# Design review: a minibinder against the THUMP domain of a probable tRNA sulfurtransferase

Target, from Lactococcus lactis subsp. cremoris: AEVSNRLTKVFGIQNFSPSIKVEKSMPIIKKEVVALFKEIYSEGQTFKIATRRADHNFELDSTELNIALGDVVFDNFSYAKVQMKKPDITLRVEIRQDATYLSFED

Starting binder, 72 residues: SPHYNFYLMIFMRKGKKKIDEKKLVEAAKEVLGIDPGTPATISPADLSPDYDENVDYDEDDYDSIYVITFNL

The site centred on target residues G12 to S19, whose backbone paired with the binder's first strand. Beside this stretch, the binder's first helix covered the target's V3, L7 and F11. The binder's second and third strands and the long loop between them met a charged target surface that included R52, R53, R92, E94 and R96.

All structures and binding outcomes here were predicted by computer, and none was measured. Each variant was made from, and compared with, the best design so far, called the incumbent.

## The paired strand

Carrying F11Y, the binder formed a predicted interaction with the target that roughly matched the incumbent's. Tyrosine kept the backbone hydrogen bonds to the target's Q14 and N15, lost contact with target F16 and gained a hydrogen bond to target S103. Packing seems to have been traded evenly for a polar contact, and the swap was not kept.

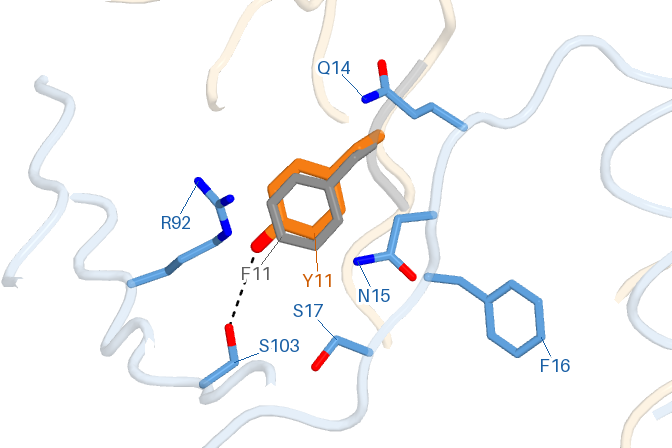
F11Y beside target Q14, N15, F16, R92 and S103, with the old side chain in gray, the new one in orange and target residues in blue. In every panel, a dashed line is a polar contact in that particular model; the text goes by what most predictions agree on, which may be fewer bonds.

Following R13P, predicted binding was essentially unaltered. Proline has no amide hydrogen to donate, and the backbone bond to target G12 disappeared, while the ring lay against target I13 and Q14. Pairing at this end of the strand appeared dispensable, but with nothing gained, arginine stayed.

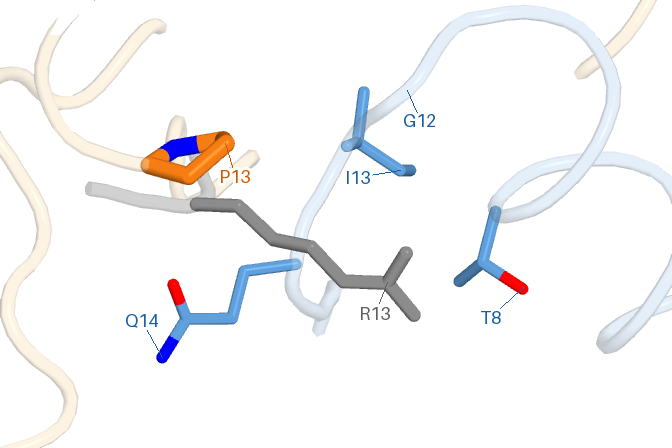
R13P with target T8, G12, I13 and Q14.

## The charged surface

For the Y62D variant, the interface was predicted to bind far worse. The loop tyrosine had rested against the target's R52 and R92 and hydrogen-bonded to R92. The variant could not be placed reliably, so its contacts are unknown. Although aspartate complements arginine in charge, it probably lacked the reach and the flat aromatic face that tyrosine offered.

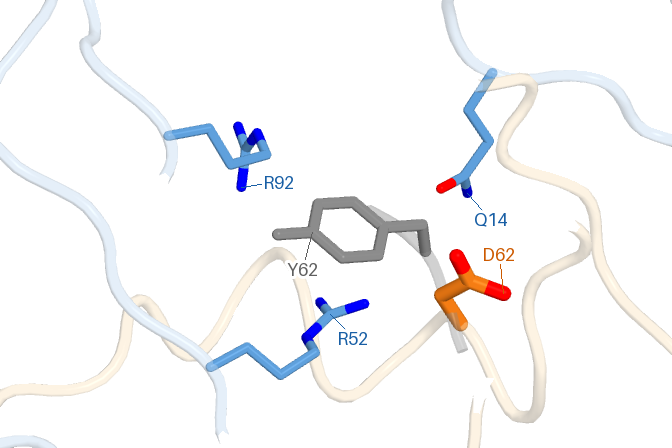
Y62D with target Q14, R52 and R92.

With I65W, the binder's predicted interaction was weaker than the incumbent's. Isoleucine, on the third strand, had sat against target E94. No trustworthy arrangement emerged for the tryptophan variant, so it is only an inference that the large ring overfilled this spot. Like Y62D, the swap was dropped.

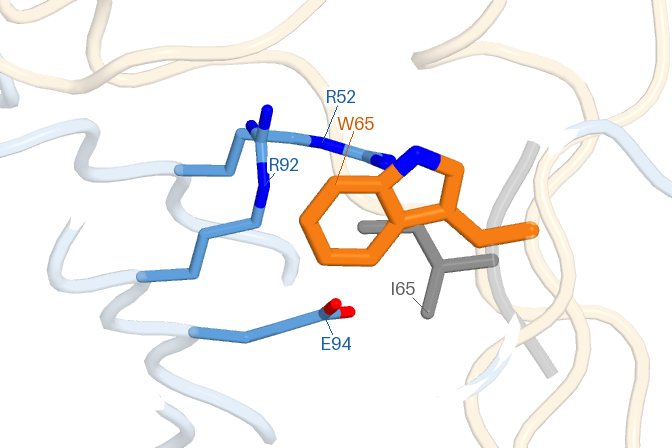
I65W, laid onto the earlier design's pose, with target R52, R92 and E94.

After D46K, computed binding was about the same. The second-strand aspartate had only grazed target A54, whereas the lysine made a backbone-mediated hydrogen bond to target R52. Tolerance of a reversed charge suggested that this side chain contributed little, and the incumbent stood.

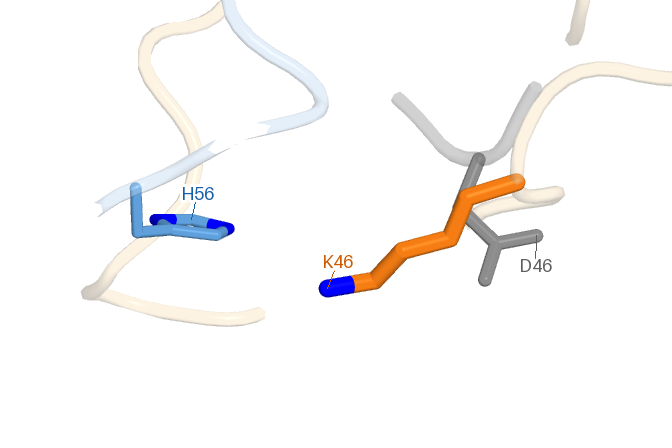
D46K with target H56.

For the D56E variant, the modelled interface bound much as before. The loop aspartate had been at the fringe of target M84, and the longer glutamate found no lasting partner. Neither acid was much engaged, and the swap was set aside.

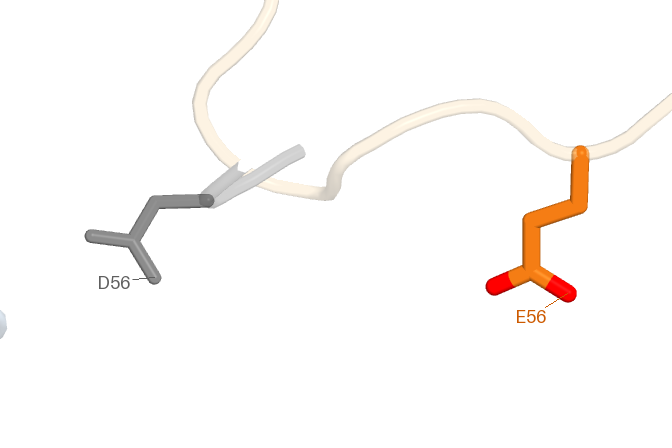
D56E, with the old binder laid onto the new pose and no target residue near enough to draw.

Carrying P44F, the binder formed a stronger predicted interaction and became the incumbent. The second-strand proline had made a backbone hydrogen bond to target R96, which phenylalanine merely brushed, so the local contacts did not explain the gain. Elsewhere, binder M9, V55 and Y57 gained packing against target E94, T63 and R52, respectively. Removing proline's backbone constraint may have let the strand and loop settle differently.

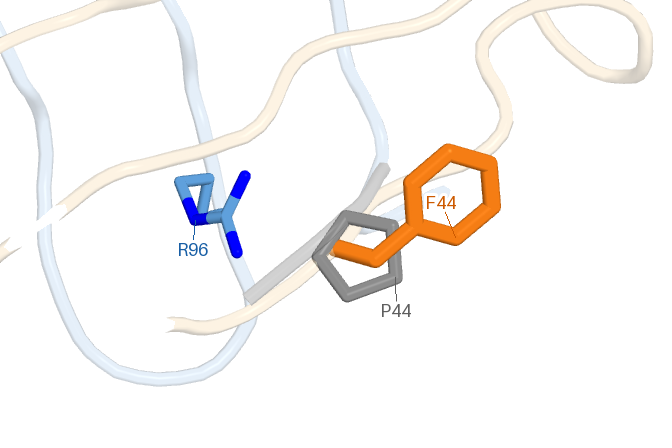
P44F with target R96.

## Side chains along the first strand

Following Y7E, predicted binding was reduced, and tyrosine was retained. Glutamate preserved the strand pairing with target S19 and still lay against target K21 and Y101, but a further hydrogen bond to S19 was lost. No salt bridge formed with K21. An aromatic ring probably covered this patch better than a carboxylate, which is costly to strip of water.

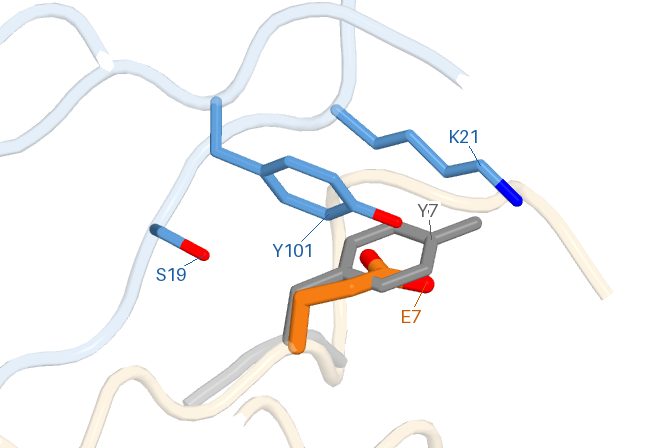
Y7E with target S19, K21 and Y101.

For the variant combining F11Q, M12Q and D58W, the interface was computed to bind worse, and none of the swaps was kept. Binder Q11 held the strand pairing but lost target F16, and position 58 had no stable contact before or after. Binder M12 had packed against target I13, which glutamine only skimmed. Losing that hydrophobic contact was a plausible cause, though it was not tested alone.

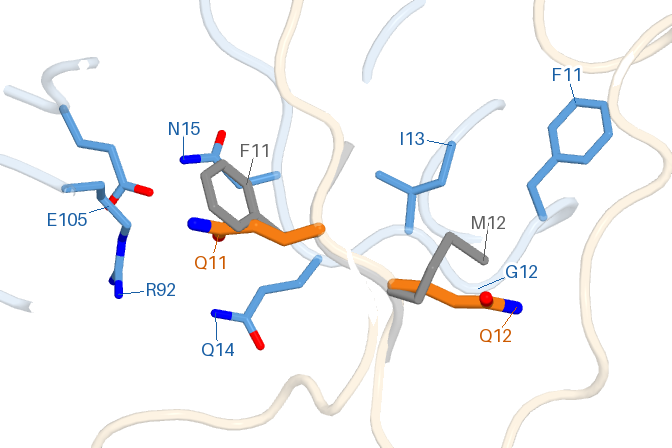
F11Q and M12Q with target F11, G12, I13, Q14, N15, R92 and E105.

## Around target H56, E94 and R96

With P49A, the binder's predicted interaction was on a par with the incumbent's, which stayed in place. The loop proline had leaned on target H56, and alanine hardly reached it. Binder D50 gained a salt bridge to target R52 while losing a hydrogen bond to target S62, so adjustments along the loop may have balanced out.

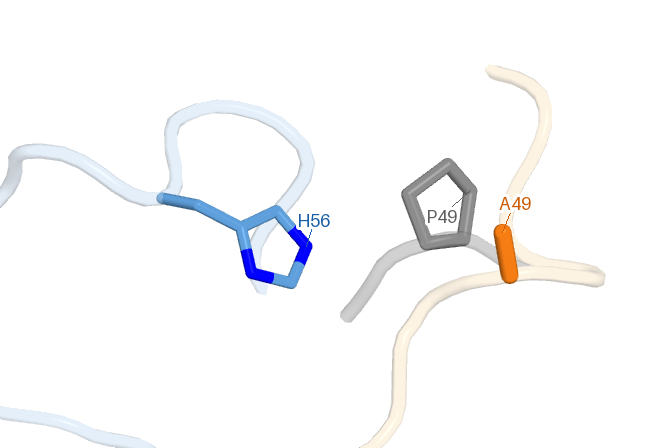
P49A with target H56.

Following I65T, predicted binding was greatly enhanced, and this variant became the incumbent. Isoleucine had offered only packing against target E94. Threonine kept that packing and added hydrogen bonds to target E94 and R96, along with a backbone bond to R96. Binder S43 and L47 also gained backbone bonds to target R96 and R52, respectively. Threonine is branched like isoleucine but smaller, and its hydroxyl likely suited these charged neighbours better than either isoleucine's hydrocarbon or tryptophan's bulk.

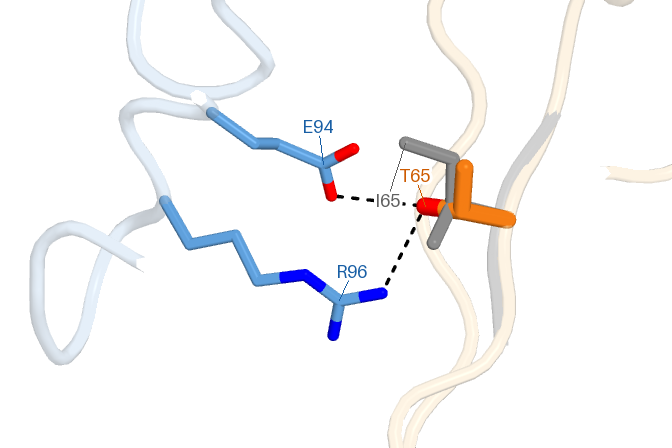
I65T with target E94 and R96.

For the R13Y, I19W and S43E variant, the modelled interface bound far worse, and the set was discarded. Binder Y13 lost the backbone pairing with target G12, while W19 lay on target F11 as isoleucine had. Binder E43 kept a backbone bond to target R96 but lost serine's side-chain bond, and binder D50 lost some of its contact with target R53. Because R13P had shed the G12 pairing harmlessly, that loss alone seemed an unlikely explanation, and no single swap could be blamed.

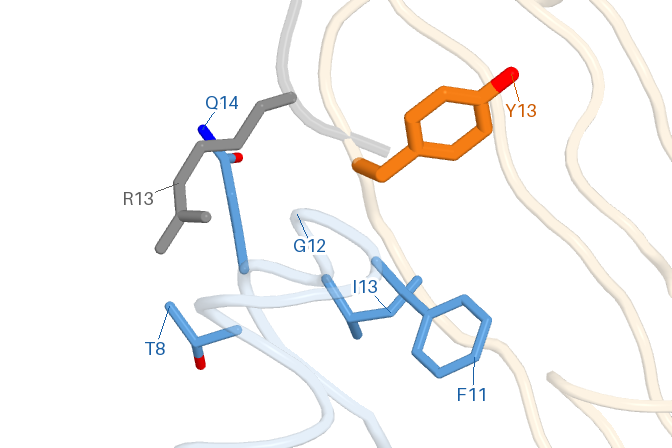
R13Y with target T8, F11, G12, I13 and Q14.

Carrying D20R, D50Y and T65N, the binder had a weaker predicted interaction than the incumbent and did not replace it. Position 20 was marginal to the interface in both forms. Binder D50 had made a salt bridge with target R53 and hydrogen bonds to target R53 and S62, whereas tyrosine retained only packing against target H56. Binder N65 preserved threonine's hydrogen bonds but not its packing against target E94. Either the lost charge pairing or the looser fit could have contributed.

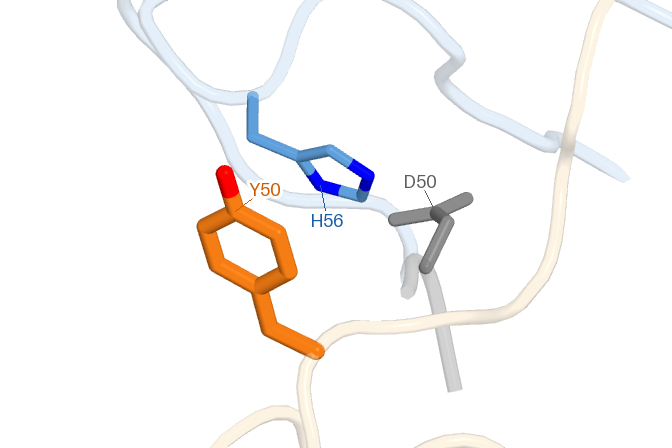
D50Y with target H56, the old binder laid onto the new pose.

## The helix, the adjoining strand and the long loop

After L32F, expected binding was little changed. The helix leucine had made no persistent contact with the target, and phenylalanine reached target F16. The added hydrophobic contact brought no evident benefit, so leucine remained.

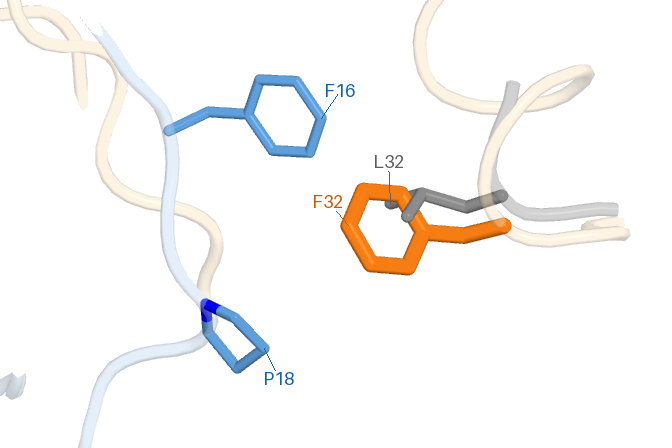
L32F with target F16 and P18.

For the F11Q, D56V and D61E variant, the interface was predicted to bind about as well as before, and the incumbent held. Binder Q11 kept the backbone pairing and exchanged packing against target R92 for a hydrogen bond to target E105. Binder position 56 stayed unengaged, and position 61 still only grazed target Q14. Together with F11Y, this suggested that binder position 11 accepted varied side chains, and that the earlier loss involving F11Q may have come from its companion swaps.

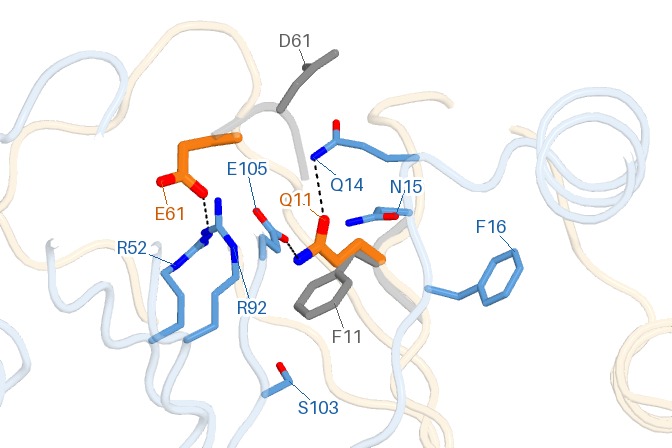
F11Q and D61E with target Q14, N15, F16, R52, R92, S103 and E105.

With A27V, P49A and D58S, the binder formed a stronger predicted interaction than the incumbent, and all three swaps were carried forward. On the helix, valine kept alanine's contact with target F11 and extended to target L7, as suits a larger side chain on a hydrophobic patch. In the loop, serine hydrogen-bonded to target K85, where aspartate had lacked a stable partner. Binder A49 largely withdrew from target H56, while binder D50 gained a hydrogen bond to it and a salt bridge to target R52. P49A alone had been neutral on an earlier incumbent, which pointed toward the other swaps without separating them.

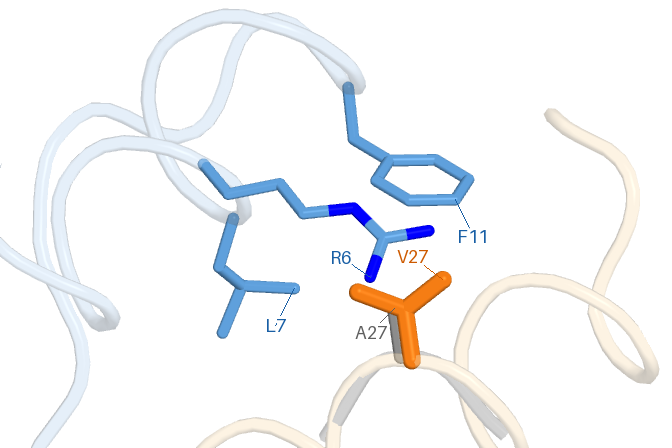
A27V with target R6, L7 and F11.

## The interface as a whole

The best design overall carried A27V, P44F, P49A, D58S and I65T. It was predicted to bind far better than the starting binder, with a confidently modelled interface.

Final binder: SPHYNFYLMIFMRKGKKKIDEKKLVEVAKEVLGIDPGTPATISFADLSADYDENVDYSEDDYDSTYVITFNL

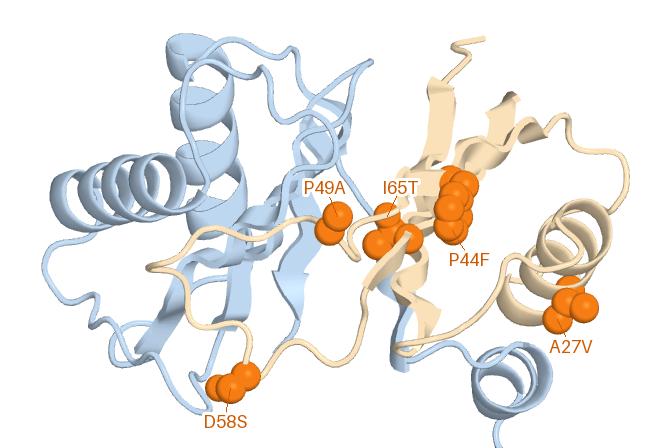
The whole final complex, with the target in pale blue, the binder in pale orange and side chains that differ from the start as orange spheres.

The predictions favored a binder strand paired with the target from Q14 to S19, with tyrosine rather than an acid at binder position 7 and, less certainly, a hydrophobic residue at 12 against target I13. Binder positions 11 and 13 were more forgiving. On the helix, valine at 27 fitted the target's L7 and F11, although it was tested only in combination.

On the charged surface, the clearest predicted preferences were for a small hydroxyl-bearing residue at binder position 65, bonding to target E94 and R96, and for tyrosine at 62 against target R92. Phenylalanine was favored over proline at 44, for reasons that remained unclear. Combined swaps gave weaker support to serine at binder positions 43 and 58 and aspartate at 50. The predictions argued against bulk at 65, and against replacing the tyrosines at 7 and 62 with acids, even though positively charged target residues lay beside both.